The target is a phage tail tube assembly chaperone from Pediococcus acidilactici.

Target sequence: MQMKIKSLGMKKAVKVKENIHNQNLIMETQLALLKMQDDTSDEMTMVEEIESQLKLTKQVIDFIKTILKLDDKKVKQIEEDLSFDDLADVVSEIILRFQGATDEDIEKVKEEQKKIAKENQDPLEEKSDSEKSE

Starting nanobody, numbered sequentially along the chain: QVQLVESGGGLVQAGGSLRLSCAASGFTLRLATIHWYRQAPGKEREWVAAINGLNGNTHYADSVKGRFTISRDNAKNTVYLQMNSLKPEDTAVYYCNVEEYISIFQTLNYWGQGTQVTVSA

The two are predicted to dock like this:
């Protein structure tokens, strides 16, 4: 398939093969991200959290570089310009596109992400939890 | 406003067939994993089947494999559950559940009101 990630400032689409190598690379990166979310529990020390976060950030950037065939100049730009949340959004987009998402599908997901970000400042979710305590 | 409407339930004799539909509005099923669940009286809700809206990959509970088929029509924004060789133990309220992918860390879940399936001996 052809893949172009606008949020990375890509000028050209790149060919991404739907092969086992790329599937495993995606799944390994997805697993690492989910494990970090679990590993930031109360059971980890602060040093372990920092070391894990640094390792994860490098792994995610290496994944993006490899799957999108980015040069070192683009990688440096990513390291300077993007937050970790921005990188996770890029990974999410790569996963969706690998599953067959179009540019229109990605635009819809990004619109929904923005809508949810605004709604997370809404206290209604806290009220729902209070109702369960009865 | 996401709305899910299940339909196609009813009364059928054992060995018969039904096709359930889940029609969505306010949301594109293409960007979700769609599940069917069922709940018999006095029992916990049981997962039945799933389909990925983008790639069409399907998954089934062991109790329905070979008898039930989940499918999608993205143009109609609708998911179907074809139920063949129905048994009395398939009697339940069937629910459509939409698991919308937001990001690698977040999904949203929407539920329909359910449709009754009754299988007589």
């Amino acid at each position: 398939m052809q893949m172009k990630i606008k949020s990375l400032g890509m000028k050209k689409a790149v060919k991404v093969k739907e092969n086992i190598h790329n599937q495993n690379l995606i799944m390994e990166t997805q697993l690492a991200l989910l494990k970090m979310q679990d590993d930031t529990s109360d059971e980890m020390t602060m040093v372990e959290e920092i070391e894990s976060q640094l390792k994860l950030t490098k792994q995610v950037i290496d994944f993006i570089k490899t799957i999108l065939k980015l040069d070192d100049k683009k990688v440096k730009q990513i390291e300077e310009d993007l937050s970790f949340d921005d990188l996770a959004d890029v990974v999410s987009e790569i996963i969706l596109r690998f599953q067959g998402a179009t540019d229109e599908d990605i635009e819809k997901v990004k619109e929904e992400q923005k809508k949810i970000a605004k709604e997370n400042q809404d206290p209604l979710e806290e009220k729902s939890d209070s109702e369960k305590s009865e | 406003q996401v709305q899910l409407v299940e339909s196609g339930g009813g009364l059928v004799q054992a060995g018969g067939s039904l096709r359930l539909s889940c029609a969505a509005s306010g949301f594109t099923l293409r960007l979700a994993t769609i599940h069917w669940y069922r709940q018999a009286p006095g029992k916990e809700r049981e997962w039945v089947a799933a389909i990925n809206g983008l790639n069409g990959n399907t998954h089934y509970a062991d109790s329905v494999k070979g008898r039930f088929t989940i499918s999608r029509d993205n143009a109609k924004n609708t998911v179907y559950l074809q139920m063949n060789s129905l048994k009395p133990e398939d009697t339940a309220v069937y629910y459509c559940n939409v698991e919308e992918y937001i990001s690698i860390f977040q999904t949203l879940n929407y539920w329909g009101q359910g449709t009754q399936v009754t299988v007589s001996a």

All structures, and the effect of every change, are inferred by computation rather than measured.

The first variant is p.Leu31Ile + p.Glu100His. In the starting binder, which serves as the reference, Leu31 of CDR1 rests against target Asp105, Lys108 and Val109, and Glu100 of CDR3 lies near the like-charged target Glu112. In predicted binding, the pair makes the binder inferior to the reference. Ile31 misses target Lys108, His100 only grazes target Glu112, and binder Tyr101 loses its hold on target Ser92 and Leu96. These losses may outweigh any relief of charge repulsion.

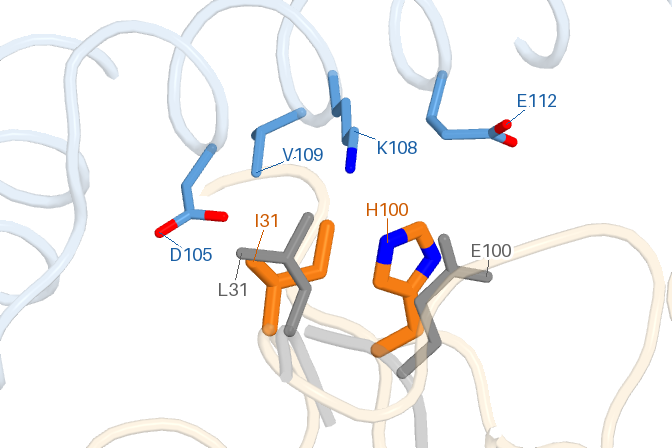
Changes p.Leu31Ile + p.Glu100His near target Asp105, Lys108, Val109 and Glu112, with old side chains gray, new ones orange and target residues blue. These views use one predicted model apiece and draw its polar contacts as dashes; the discussion ignores those that don't recur across predictions.

Next comes p.Leu31Ile + p.Glu100His + p.Phe105Thr, which also replaces a CDR3 ring lying against target Leu33, Gln37 and Ala88. It would seem that this leaves predicted affinity lower. The binder shifts, Thr105 meets target Phe84 instead, and binder Arg30 and Tyr101 each lose a hydrogen bond. Threonine may be too small to fill the ring's place.

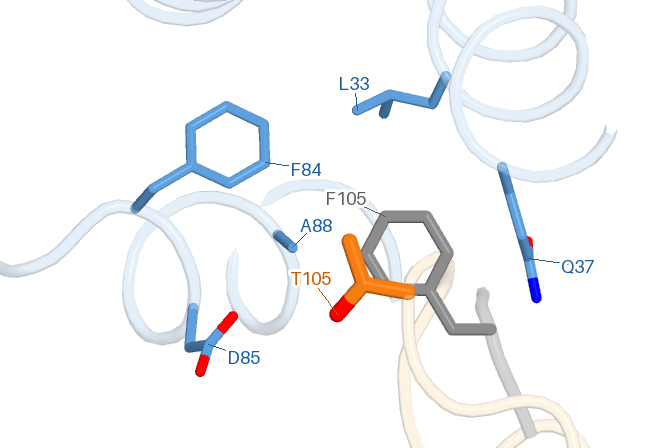
Change p.Phe105Thr with target Leu33, Gln37, Phe84 and Ala88.

In p.Tyr101Phe + p.Ile104Phe, both changes fall in CDR3. Tyr101 hydrogen-bonds to target Ser92 and touches Leu96, while Ile104 contacts target Gln30 and Leu33 and bonds to Ser92 through its backbone. When introduced, the pair impairs modelled binding. Phe104 adds target Ile95, but Phe101, lacking the hydroxyl, only rests on target Ser92. Two rings may fit poorly together here.

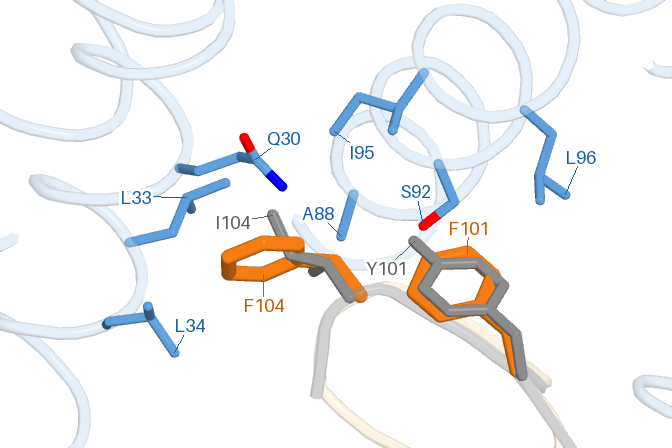
Changes p.Tyr101Phe + p.Ile104Phe with target Gln30, Leu33, Ser92, Ile95 and Leu96.

The variant p.Asn52Tyr + p.Ser103Asn alters two marginal contacts: Asn52 of CDR2 brushes target Gln99, and Ser103 of CDR3 brushes target Ser92 and Gln113. Calculations indicate that it strongly disfavors complex formation. No reliable docking emerges, and such faint original contacts do not explain why.

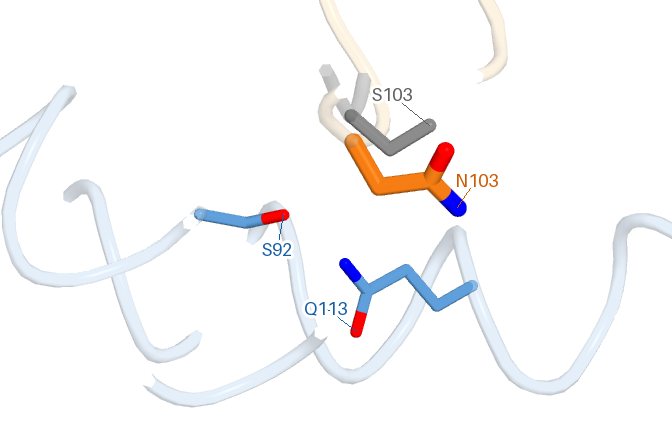
Change p.Ser103Asn with target Ser92 and Gln113.

With p.Asn55Thr + p.Tyr110Ala, CDR2 loses an asparagine that skims target Gln99, and CDR3 loses a tyrosine with no consistent target contact. The predicted effect on binding is highly detrimental. The binder cannot be placed with confidence; either residue might support its loop's shape.

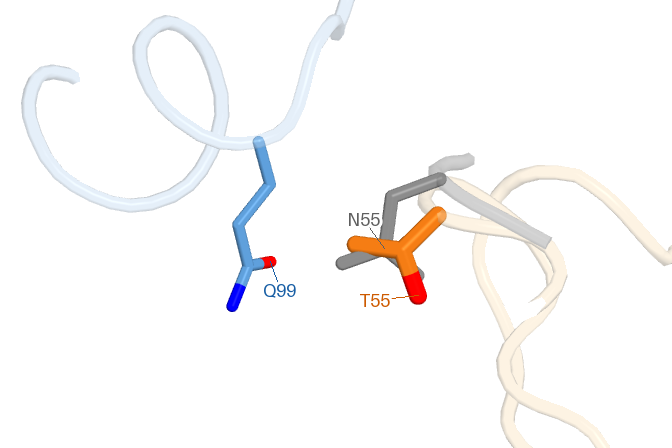
Change p.Asn55Thr with target Gln99.

The pair p.Leu54Phe + p.Ile102Leu exchanges hydrophobic residues. Leu54 of CDR2 lies on target Gln99 and Ala101, while Ile102 of CDR3 touches target Ile116 and makes a backbone hydrogen bond to Gln113. Predicted binding trails that of the reference. Phe54 gains target Leu96, and Leu102 trades target Ile116 for Glu112. Binder Ile104 gains some packing, but Tyr101 leaves target Ser92, so the rearrangement of CDR3 may be the cost.

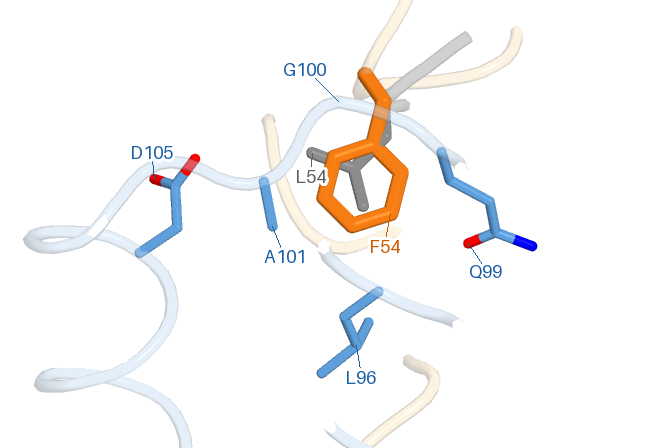
Change p.Leu54Phe with target Leu96, Gln99 and Ala101.

In p.Leu54Asp + p.Ile104Val, a charge replaces the leucine beside target Gln99 and Ala101, and the side chain against target Gln30 and Leu33 is shortened. In terms of predicted binding, this presumably makes the binder far inferior to the reference. No dependable pose results. Aspartate is costly to strip of water and may suit this uncharged patch poorly.

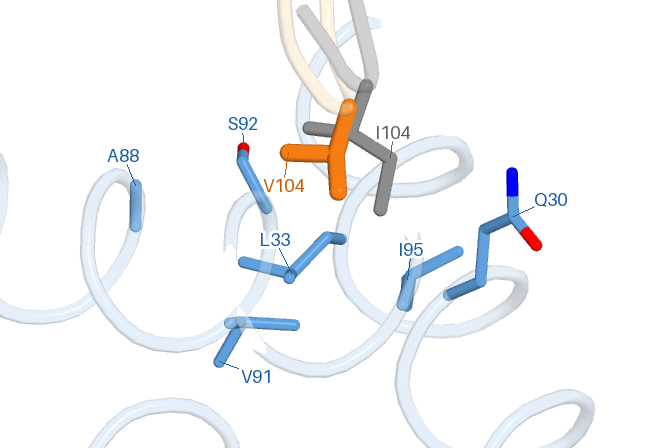
Change p.Ile104Val with target Gln30, Leu33, Ala88, Val91, Ser92 and Ile95.

The variant p.Leu31Ile + p.Tyr101Phe + p.Ile104Val recombines earlier changes, at residues facing target Asp105, Ser92 and Leu33, respectively. It appears to leave predicted affinity higher, and it becomes the reference. Ile31 touches only target Asp105, but Phe101 covers target Ser92, Ile95 and Leu96. Val104 contacts target Leu33, Ala88, Val91 and Ile95 and keeps its backbone bond to Ser92. The smaller residue may let CDR3 settle against these largely nonpolar helical surfaces, although no single change can be credited. Its presence here also casts suspicion on Asp54 in the preceding variant.

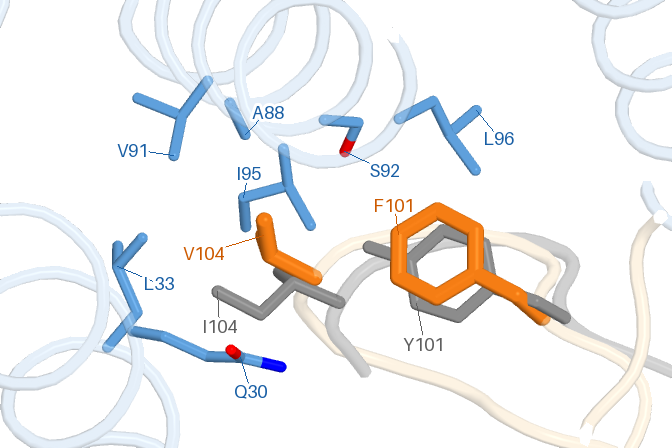
Changes p.Tyr101Phe + p.Ile104Val with target Leu33, Ala88, Val91, Ser92, Ile95 and Leu96.

Next is p.Ile31Phe + p.Phe101Tyr + p.Phe105Tyr. Ile31 touches target Asp105, Phe101 covers target Ser92, Ile95 and Leu96, and Phe105 meets target Leu33, Gln37 and Ala88. Introduced together, the changes severely impair modelled binding. With no credible pose, the cause is uncertain, but added bulk or buried hydroxyls could disturb the fit.

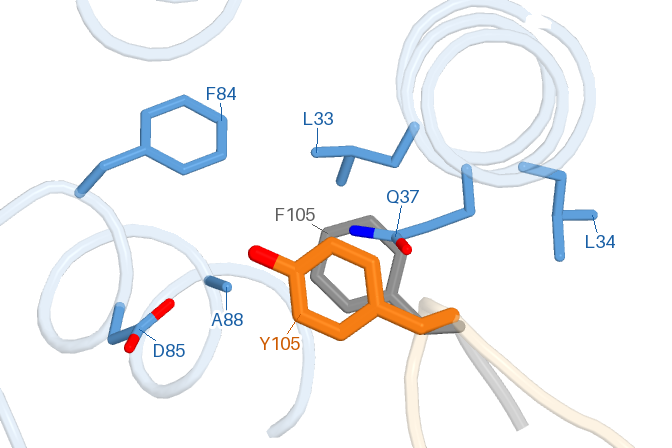
Change p.Phe105Tyr with target Leu33, Gln37 and Ala88.

The pair p.Ile31Met + p.Asn55Gln lengthens two side chains. Ile31 rests on target Asp105, and Asn55 now shares a backbone-to-backbone hydrogen bond with target Gln99. Calculations indicate that the pair disfavors complex formation. Met31 adds target Val109, but the binder moves, Gln55 loses steady contact, and Arg30 no longer packs against target Asp105. Asparagine readily adopts unusual turn conformations and may position the backbone better.

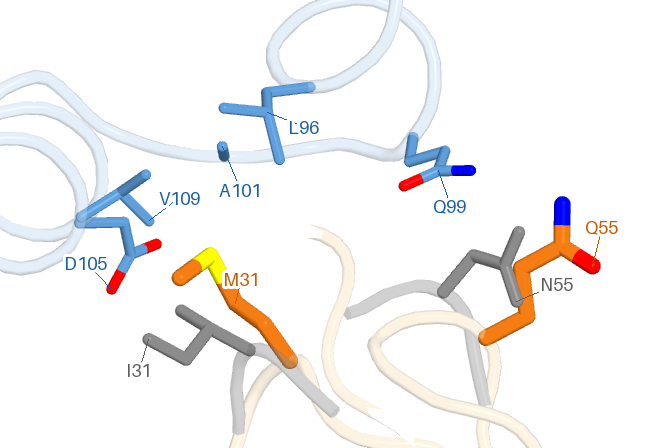
Changes p.Ile31Met + p.Asn55Gln with target Gln99, Asp105 and Val109.

In p.Ala32Gly + p.Phe105Leu, Ala32 of CDR1 has no regular target contact, whereas Phe105 lies against target Leu33, Gln37 and Ala88. The predicted effect on binding is favorable, and this variant becomes the reference. Leu105 gives up target Ala88 but keeps Leu33 and Gln37, adding a backbone hydrogen bond to the latter; binder Ile102 loses its packing on target Gln113. Leucine may let the backbone approach while preserving nonpolar contact. Gly32 stays off the target, though an indirect contribution is possible.

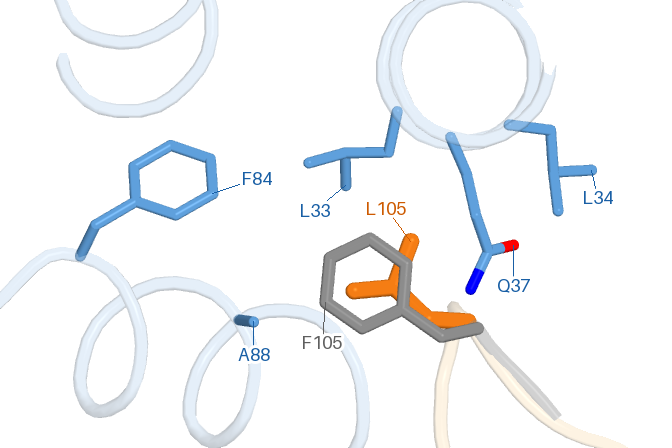
Change p.Phe105Leu with target Leu33, Gln37 and Ala88.

The variant p.Asn55Tyr + p.Val104Tyr replaces the asparagine bonded to target Gln99 and the valine now nestled among target Gln30, Leu33, Ala88, Val91 and Ile95. Its predicted binding falls far behind that of the reference. No convincing complex forms. Tyrosine may overfill the valine's site, disturb the CDR2 turn, or both.

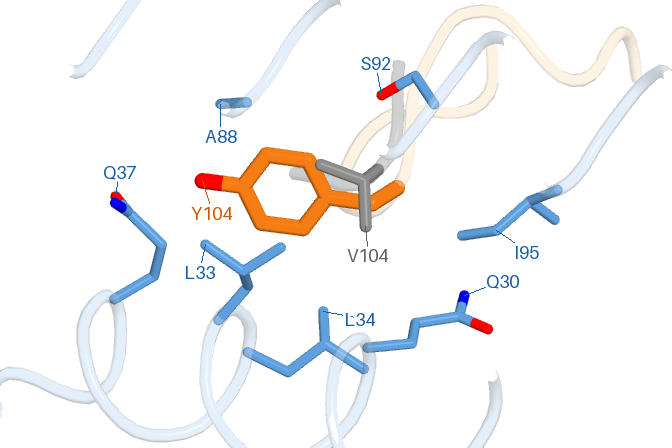
Change p.Val104Tyr with target Gln30, Leu33, Ala88 and Ile95.

With p.Leu54Ile + p.Asn55Tyr + p.Leu105Phe, the changes reach Leu54, now on target Leu96, Gln99 and Ala101, its neighbor bonded to target Gln99, and Leu105 on target Leu33 and Gln37. For binding, the model makes this variant far inferior to the reference. The pose moves, taking Ile54 to target Phe98 and Gln99 and Tyr55 to target Gln23 and Met27. Phe105 regains target Ala88, but binder Arg30 loses its salt bridge to target Asp105. Since Phe105 served in earlier references, the CDR2 changes are the likelier cause.

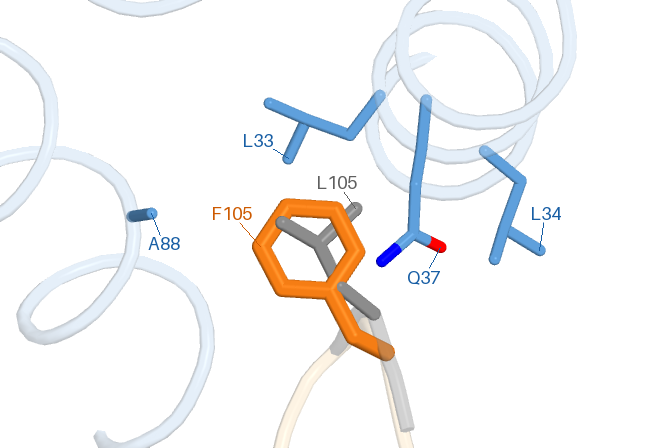
Change p.Leu105Phe with target Leu33, Gln37 and Ala88.

In p.Arg30Lys + p.Leu54Ile + p.Ser103Met, the original residues are the CDR1 arginine paired with target Asp105, the leucine over target Leu96, Gln99 and Ala101, and the serine grazing target Ser92 and Gln113. It would seem that predicted affinity ends up much lower. The pose is unresolved. Lysine keeps the charge but lacks arginine's reach and forked hydrogen bonding, though either other change could be responsible.

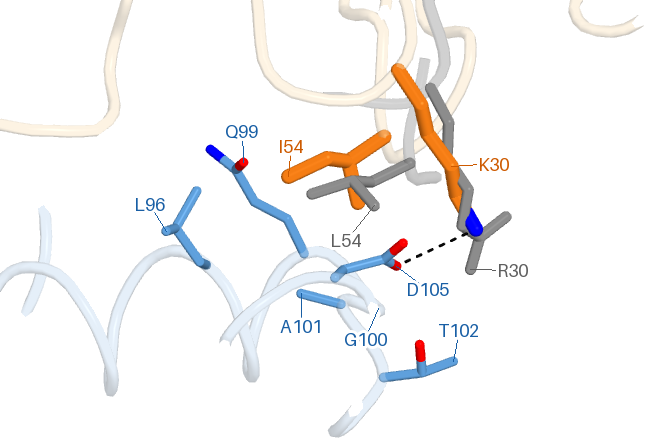
Changes p.Arg30Lys + p.Leu54Ile with target Leu96, Gln99, Ala101 and Asp105.

The variant p.Leu54Asn + p.Ser103Asn + p.Leu105Ile revisits that leucine and serine, along with the leucine against target Leu33 and Gln37. When introduced, these changes greatly impair modelled binding. No trustworthy arrangement is found. Asn54 would remove nonpolar contact, and position 103, enlarged again, may have little room.

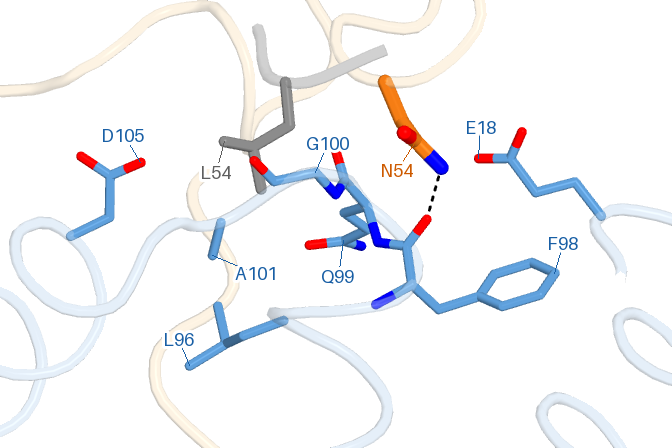
Change p.Leu54Asn with target Leu96, Gln99 and Ala101.

Both changes in p.Asn52Leu + p.Asn55Asp face target Gln99, which Asn52 skims and Asn55 binds through the backbone. Calculations indicate that they strongly disfavor complex formation. The binder has no well-defined position, perhaps because these amides help to organize CDR2.

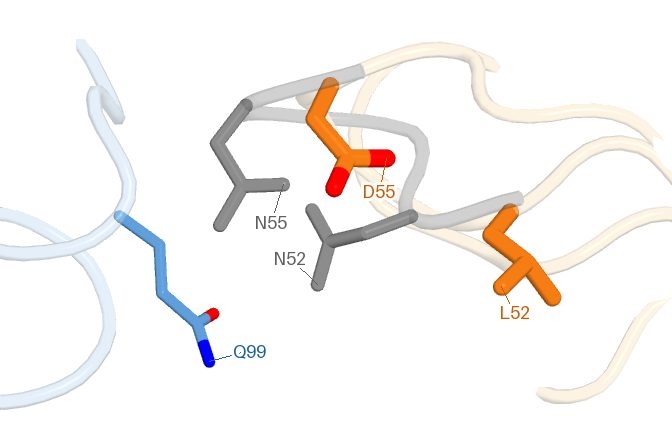
Changes p.Asn52Leu + p.Asn55Asp with target Gln99.

The pair p.Glu100His + p.Gln106Leu alters CDR3, where Glu100 still sits near target Glu112 and Gln106 just reaches target Ile116. The predicted effect on binding is favorable, making this variant the reference. His100 hydrogen-bonds to target Glu112 and lies against it, Leu106 packs against target Ile116, and binder Ile102 also gains target Glu112. Replacing repulsion with a hydrogen bond and adding nonpolar contact could both help. His100 made no such bond in the first two variants, so its value probably depends on its surroundings.

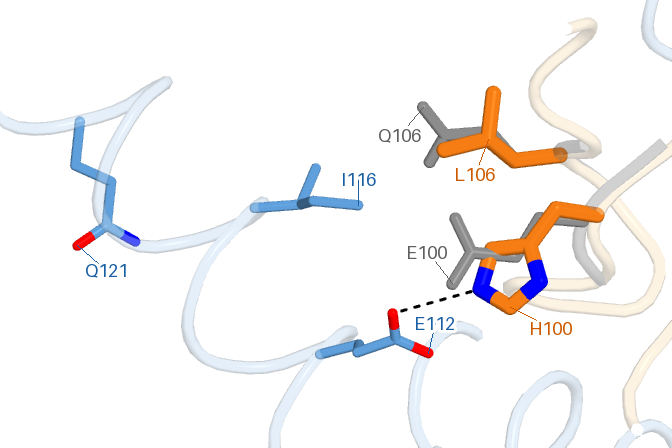
Changes p.Glu100His + p.Gln106Leu with target Glu112 and Ile116.

This last variant is the best overall, with a confidently modelled interface and far better predicted binding than the start. It carries p.Leu31Ile + p.Ala32Gly + p.Glu100His + p.Tyr101Phe + p.Ile104Val + p.Phe105Leu + p.Gln106Leu.

Final sequence: QVQLVESGGGLVQAGGSLRLSCAASGFTLRIGTIHWYRQAPGKEREWVAAINGLNGNTHYADSVKGRFTISRDNAKNTVYLQMNSLKPEDTAVYYCNVEHFISVLLTLNYWGQGTQVTVSA

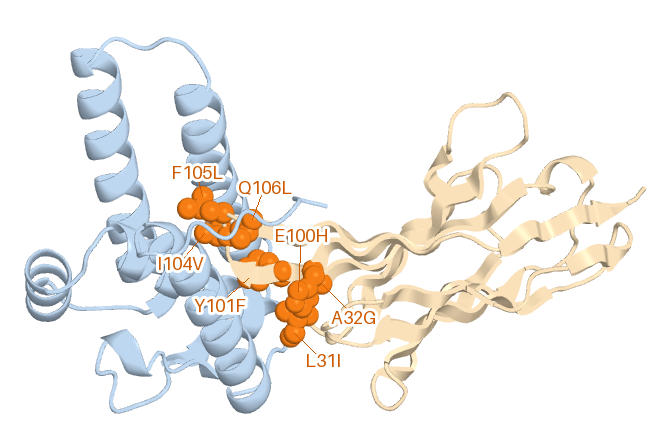
The final complex, with the target pale blue, the binder pale orange and side chains that differ from the start as orange spheres.

The predictions favor a largely hydrophobic CDR3 fitted to the target's helices: Phe101 on target Ile95 and Leu96, a compact Val104 among target Leu33, Ala88, Val91 and Ile95, Leu105 beside target Leu33 and Gln37, and Ile102 and Leu106 on target Ile116. Backbone hydrogen bonds from binder positions 102, 104 and 105 reach target Gln113, Ser92 and Gln37, respectively. The target's acidic residues are best met by complementary partners, binder Arg30 for Asp105 and His100 for Glu112, with binder Ile31 adding contact at target Val109. In CDR2, the predictions favor keeping Leu54 on target Leu96, Gln99 and Ala101, and Asn55 bonded to target Gln99.

They argue against aromatic residues at binder position 104, polar residues at 54 or 105, enlarging Ser103, and replacing Asn52 or Asn55. Because every variant combines changes, these preferences apply most securely to the combinations tested.